Designing a minibinder against a Cytophagia nucleoid-associated protein

Flexible methionines, branched hydrophobic side chains and scattered polar groups make an awkward surface to bind: a partner must cover the oily patches without stranding a charge. That was the problem posed by the helices and loops of nucleoid-associated protein CMB91_00475, from Cytophagia. All structures and outcomes here were computed, and none was measured in an assay.

Target sequence: MLDMMKMMGKIKEAQEKMKKIKDELDTIELKSESGAGLVSVHINGKKEILSINIDKSILDEKEMLQDLVVAATNKALNDIDIKIKEHMKEKTGDILPNIPGFDMGNLFK

Starting 72-residue minibinder: SAQELEAFARQLASFVKDLIRFTYVFKGEDAAEEAIAGITLEEAEERARAMFPGDPDMVRRLGRLLYDFIQQ

Modelled complex:
């Protein structure tokens, strides 16, 4: 009974930590390239494309440009997923409340 | 009190769902929702038993409420 109120506080704190970790996603960024750097895509952890850089040498090569933009964009989407998952996995241990039944080895079986 | 138990169960159910969605990020949102939908009354009671060992009435009451709120 007293323990329930303390557990509620710890649960609330853990939920706030999860929200903060998710809110940090826009600080995760990377660039992915295609065509040996002829196209690069800059993306963040909220999957917002921040910029696309296209080498001047291919501006007159419509089909090549289109193909390389598709490739760099898809690579960026895949690469950022990996980085998001690493970020979430790294932070998961910080979330678990210090209450019975919520330790690293005893999350829902 | 019954009101305190209900409030606790509601908060705990919310946390369980949040935690599953958070830890399932690399398996996808659909997998997280399927895992939530698959939570059984027995699993909810096991969670309650970990918190209140030796109190079978509390385990049943909390387990039932937790299960119901998770599956809302």
């Amino acid at each position: 009974m007293l323990d329930m109120m303390k557990m509620m506080g710890k649960i609330k704190e853990a939920q706030e930590k999860m929200k903060k970790i998710k809110d940090e996603l826009d600080t995760i960024e990377l660039k992915s390239e295609s065509g040996a750097g002829l196209v690069s895509v800059h993306i963040n952890g909220k999957k917002e494309i921040l910029s696309i850089n296209i080498d001047k040498s291919i501006l007159d090569e419509k089909e090549m440009l289109q193909d390389l933009v598709v490739a760099a964009t898809n690579k960026a989407l895949n690469d950022i997923d990996i980085k998001i998952k690493e970020h979430m996995k790294e932070k998961t241990g910080d979330i678990l409340p210090n209450i019975p039944g919520f330790d690293m080895g005893n999350l829902f079986k | 009190s019954a009101q305190e138990l209900e409030a606790f169960a509601r908060q705990l159910a919310s946390f369980v769902k949040d935690l599953i969605r958070f830890t399932y990020v690399f398996k996808g949102e659909d997998a997280a929702e399927e895992a939530i939908a698959g939570i059984t009354l027995e699993e909810a009671e096991e969670r309650a038993r970990a918190m209140f060992p030796g109190d079978p009435d509390m385990v049943r009451r909390l387990g039932r409420l937790l299960y119901d709120f998770i599956q809302q």

Each design was made by editing the best binder so far, called the working design, and was compared with it.

Design 1. Glu43→Asp was predicted to be neutral for binding. In binder helix 3, glutamate had rested against target Phe108, which the shorter aspartate only grazed. That contact apparently mattered little, and the edit was not kept.

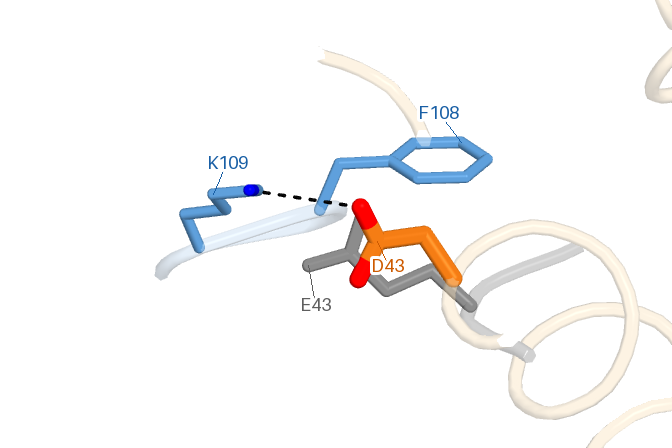
Glu43→Asp beside target Phe108 and Lys109, with the old side chain gray, the new one orange and target residues blue. Each close-up shows one of several predicted models, with close polar atoms joined by dashes; the text follows the consensus of the predictions, so the two can differ.

Design 2. Calculations indicated that Gln11→Ser favored complex formation. In helix 1, glutamine had touched target Ile11 and hydrogen-bonded to target Gln15, whereas serine sat against target Met8. Binder Phe15 exchanged target Pro97 for Ile99 and Met104, and binder Leu19 also reached that methionine. The smaller side chain may have let its hydrophobic neighbors settle better. This became the working design.

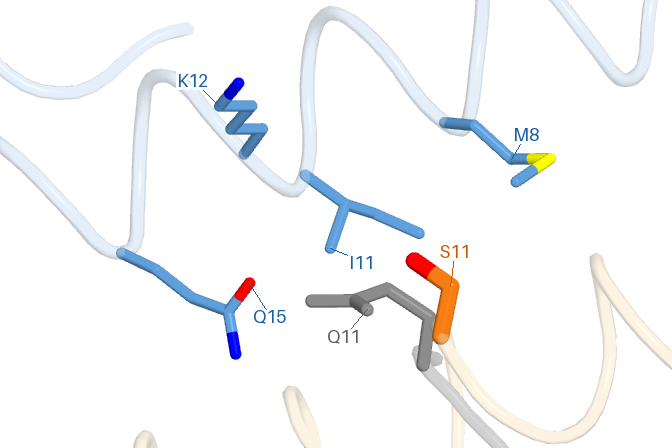
Gln11→Ser with target Met8, Ile11 and Gln15.

Design 3. Modeling suggested that Ser11→Pro, Phe15→Lys, Phe26→Tyr and Arg47→Glu together greatly loosened binding. The binder could not be placed reliably, so there were no new contacts to interpret. Proline could have disrupted helix 1, and lysine brought a charge where phenylalanine had met target Ile11, Met18 and Phe102, but neither effect was isolated.

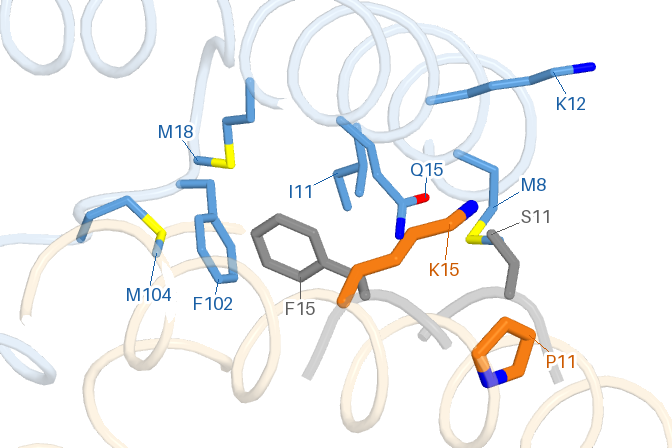
Phe15→Lys and Ser11→Pro with target Met8, Ile11, Met18 and Phe102.

Design 4. With Glu4→Ala, Phe8→Leu, Phe15→Trp and Ala50→Leu, predicted affinity fell sharply. Binder Ala4 and Leu8 kept their predecessors' partners, and binder Leu50 leaned on target Gly101. Tryptophan hydrogen-bonded to the backbone of target Phe102 but traded target Ile99 and Met104 for Ala14 and Pro97. Its larger ring may have fitted poorly, though the contacts did not explain so large a loss.

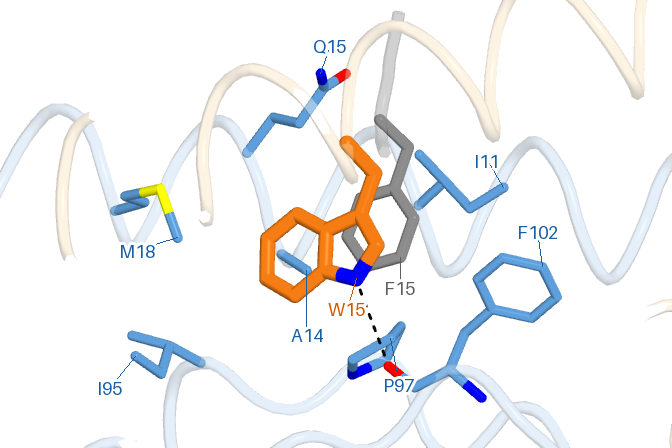
Phe15→Trp with target Ile11, Met18, Pro97 and Phe102.

Design 5. Arg47→Val gave a binder predicted to be about as tight as the working design. This helix 3 position lost its hydrogen bond to the backbone of target Gly101 but still lay against target Phe102, suggesting that the bond was dispensable. Arginine stayed in the working design.

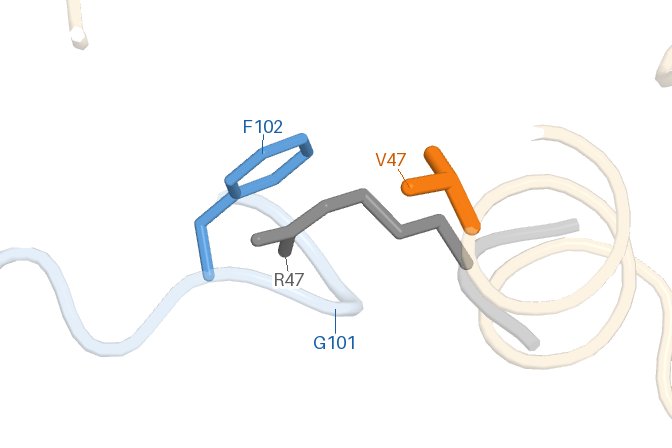
Arg47→Val with target Gly101 and Phe102.

Design 6. Ala7→Gly, Phe8→Tyr, Phe15→Tyr and Asp18→Asn were together computed to be strongly unfavorable. Both helix 1 rings kept most or all of their partners, and binder Asn18 preserved the hydrogen bond to target Gln15. The cost may have come from placing hydroxyls in oily surroundings, or from glycine destabilizing the helix.

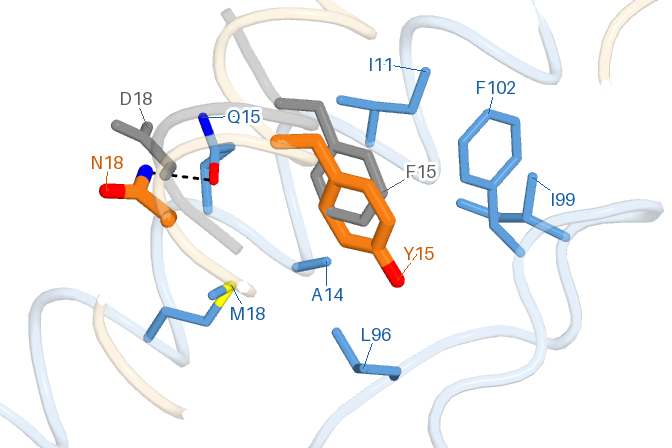
Phe15→Tyr and Asp18→Asn with target Ile11, Gln15, Met18 and Phe102.

Design 7. Calculations indicated that Ala7→Gly, Phe8→Leu, Ser14→Met and Phe26→Tyr strongly disfavored complex formation. Methionine gave up serine's hydrogen bond to target Gln15. Binder Tyr26 retained target Lys85 and Phe108 but lost target Asp81 and Ile84. Either loss could have contributed, as could a more flexible helix 1.

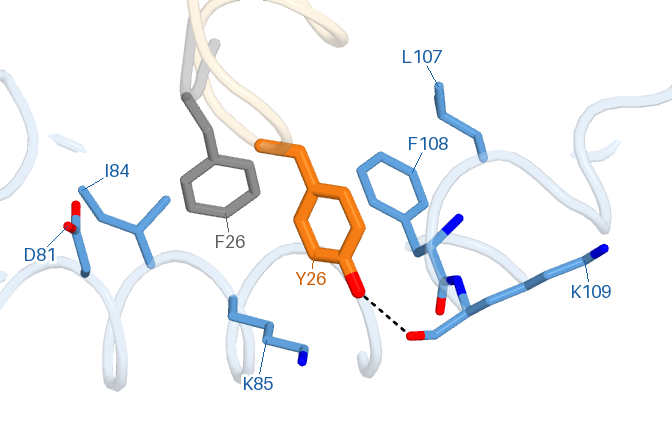
Phe26→Tyr with target Asp81, Ile84, Lys85 and Phe108.

Design 8. The modeled complex suggested that Phe15→Leu, Asp18→Glu, Phe22→Tyr and Phe26→His loosened binding. Binder Leu15 reached only target Ile11 and Phe102, a fraction of what the ring had covered. Binder Tyr22 hydrogen-bonded to the backbone of target Met88, and the backbone of binder His26 to target Lys47, but both lost target Phe108. The new polar contacts apparently did not repay the lost packing.

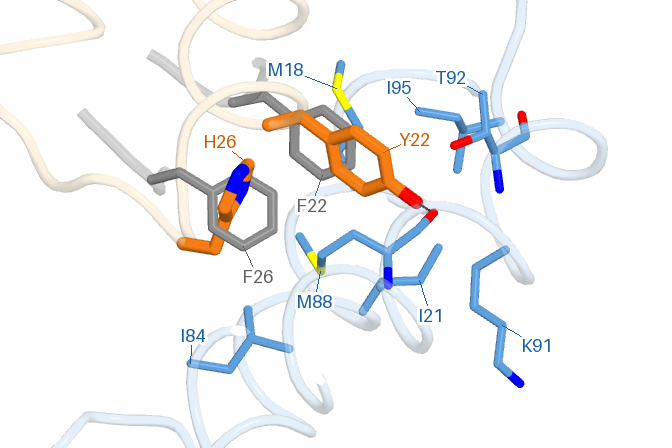
Phe22→Tyr and Phe26→His with target Met18, Ile21, Ile84 and Met88.

Design 9. With Thr23→Val, Arg47→Lys, Met51→Tyr and Phe52→Tyr, predicted affinity was neither raised nor lowered. Lysine kept arginine's contacts. Where binder Met51 had only brushed the surface, tyrosine lay against target Leu2, Met7 and Pro100 and hydrogen-bonded to that proline's backbone. Binder Val23, however, largely withdrew from target Leu107 and Phe108. Gains and losses may have canceled, and the set was not kept.

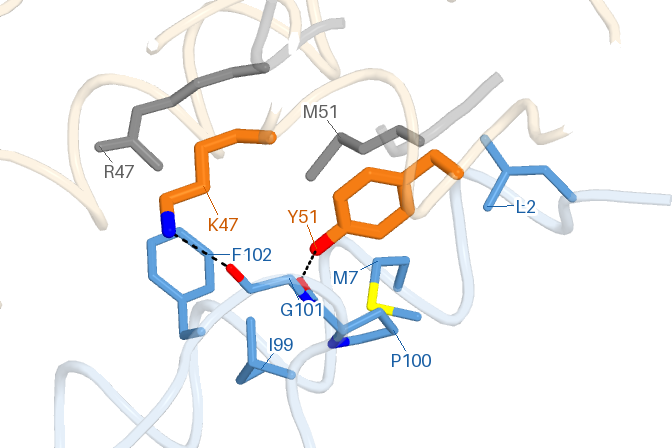
Met51→Tyr and Arg47→Lys with target Leu2, Met7, Pro100 and Gly101.

Design 10. Tyr24→Gln gave a binder predicted to be looser than the working design. Neither side chain made steady target contact from this helix 1 position, so direct contacts did not explain the result. Binder Phe15 slipped from target Ile99 and Met104 to Pro97, hinting at an indirect effect.

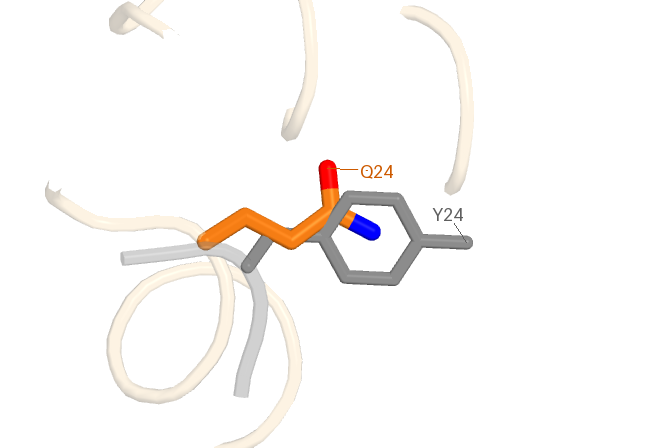
Tyr24→Gln, with no target residue near enough to be drawn.

Design 11. Phe15→Met, Phe26→Leu, Phe52→Ile and Met58→Leu were predicted to be unfavorable for binding. Binder Met15 traded target Ile99 and Met104 for Ala14 and Pro97, and binder Leu26 lost target Phe108. The binder's loop position 52 and helix 4 position 58 both left target Met4. Every replacement was hydrophobic, which suggested that shape mattered as well as oiliness.

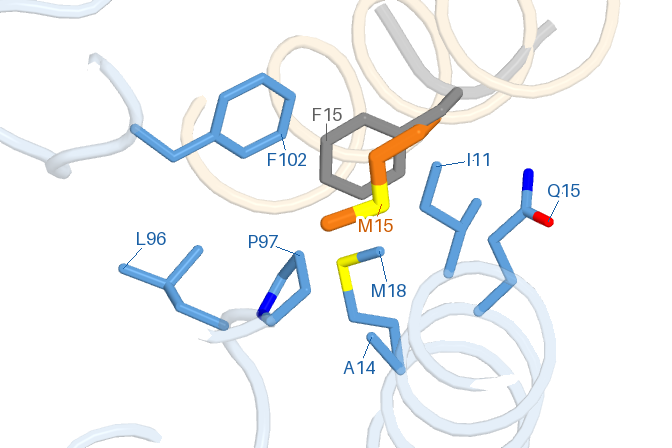
Phe15→Met with target Ile11, Ala14, Met18 and Pro97.

Design 12. Calculations indicated that Phe22→Val strongly disfavored complex formation. From helix 1, the ring had spanned target Met18, Ile21, Lys22, Met88, Thr92, Leu107 and Phe108. Valine reached only target Met18. It was probably too short to fill this hollow, where distant parts of the target chain came together.

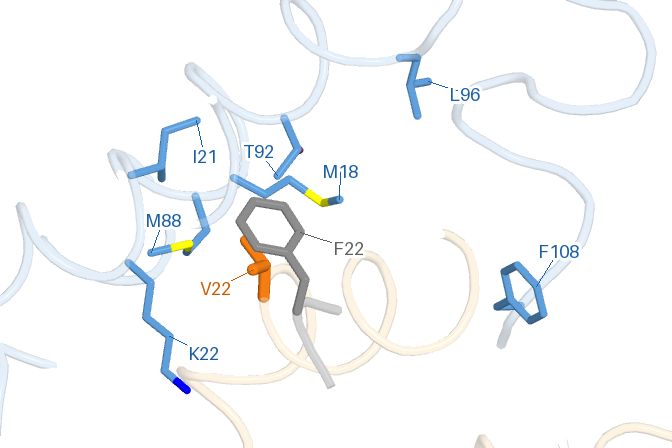
Phe22→Val with target Met18, Ile21, Met88 and Thr92.

Design 13. The modeled complex suggested that Phe22→His loosened binding. Histidine held on to target Met18, Ile21 and Met88 and hydrogen-bonded to target Thr92, but lost target Lys22, Leu107 and Phe108. The penalty was milder than valine's, plausibly because a ring still filled part of the hollow, although this one was smaller and more polar than phenylalanine's.

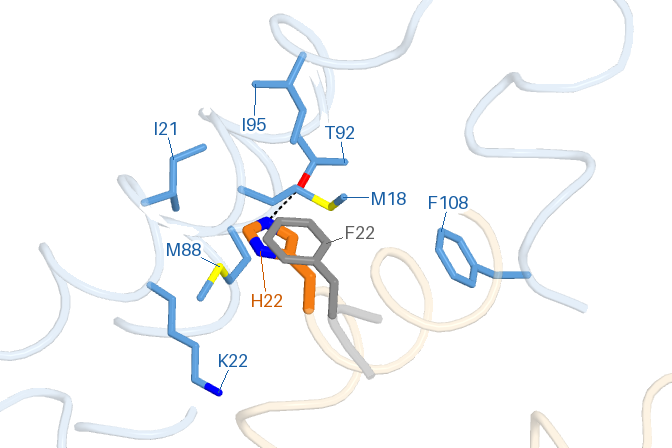
Phe22→His with target Met18, Ile21, Met88 and Thr92.

Design 14. With Glu4→Met, Tyr24→Gln, Arg47→Val and Met51→Tyr, predicted affinity was raised. Binder position 4 moved from target Met1 to target Met4 and Met5, a sensible setting for an uncharged, oily side chain. Binder Gln24 hydrogen-bonded to the backbone of target Leu107, and binder Val47 stayed against target Phe102. Binder Tyr51 again met target Leu2, Met7 and Pro100, with its hydrogen bond to the proline backbone. No single edit could be credited: alone, the glutamine had been unfavorable and the valine neutral, while the tyrosine had appeared in a neutral set. All four entered the working design.

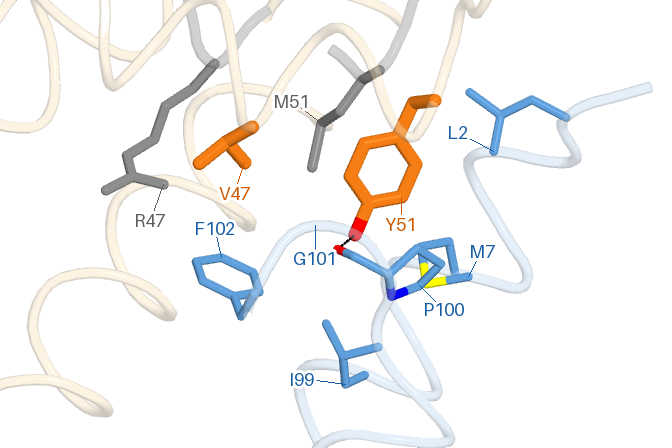
Met51→Tyr and Arg47→Val with target Leu2, Met7, Pro100 and Phe102.

Design 15. Leu19→Tyr gave a binder predicted to be looser than the new working design. In helix 1, leucine had nestled among target Met18, Leu96, Phe102 and Leu107. Tyrosine kept only target Leu96 and Phe102, and binder Thr23 lost its hydrogen bond to the backbone of target Leu107. The longer, polar-tipped side chain probably disturbed a snug fit.

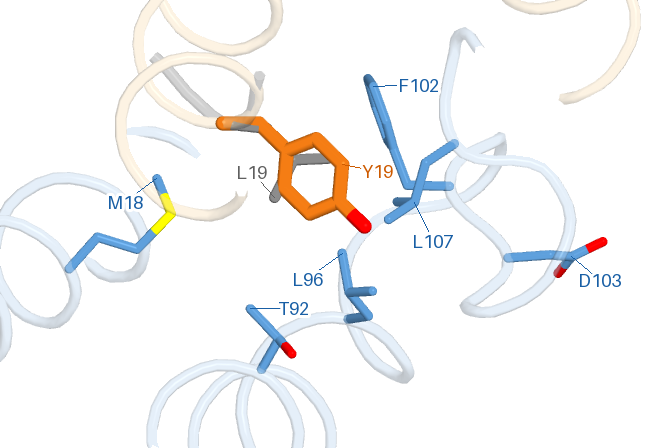
Leu19→Tyr with target Met18, Leu96, Phe102 and Leu107.

Design 16. Asp18→Glu was computed to be neutral for binding. Both acids touched and hydrogen-bonded to target Gln15 from helix 1, so the extra length seemed to add nothing. Aspartate was retained.

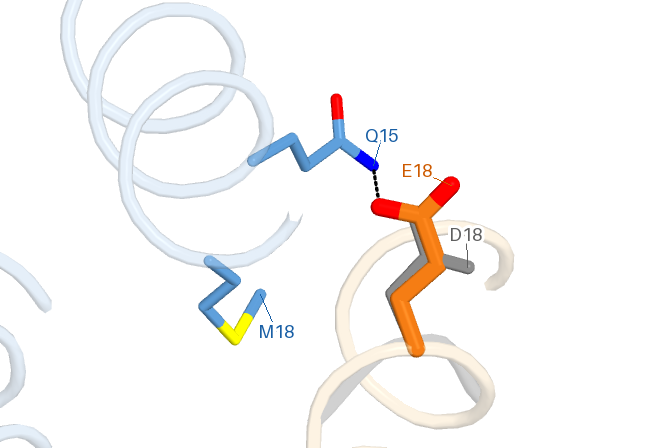
Asp18→Glu with target Gln15 and Met18.

The best overall was design 14, which carried Glu4→Met, Gln11→Ser, Tyr24→Gln, Arg47→Val and Met51→Tyr. Its interface was modeled with confidence, and it was predicted to bind far better than the start.

Final sequence: SAQMLEAFARSLASFVKDLIRFTQVFKGEDAAEEAIAGITLEEAEEVARAYFPGDPDMVRRLGRLLYDFIQQ

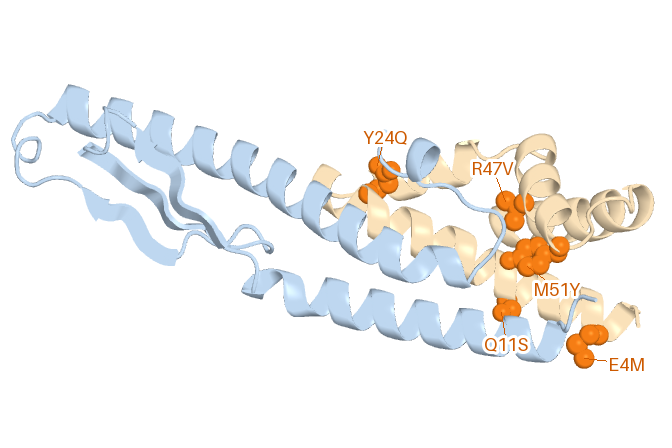
The final complex, with the target pale blue, the binder pale orange and side chains that differ from the start as orange spheres.

The predictions favored a hydrophobic stripe along binder helix 1, made of Phe8, Phe15, Leu19, Phe22 and Phe26. Single edits made the clearest case for a large nonpolar ring at 22 and for leucine over tyrosine at 19. Phenylalanine also looked safest at 8, 15 and 26, although those were only changed alongside other edits. Beside the stripe, a small serine was preferred to glutamine at 11, while binder Ser14 and either acid at 18 supplied hydrogen bonds to target Gln15. Binder Met4, Gln24, Val47 and Tyr51 were favored as a group, and helix 3 tolerated shorter side chains at 43 and 47.

The predictions argued against shrinking the stripe's rings or making them polar, even in return for a hydrogen bond. On less direct evidence, they also disfavored proline or glycine in helix 1.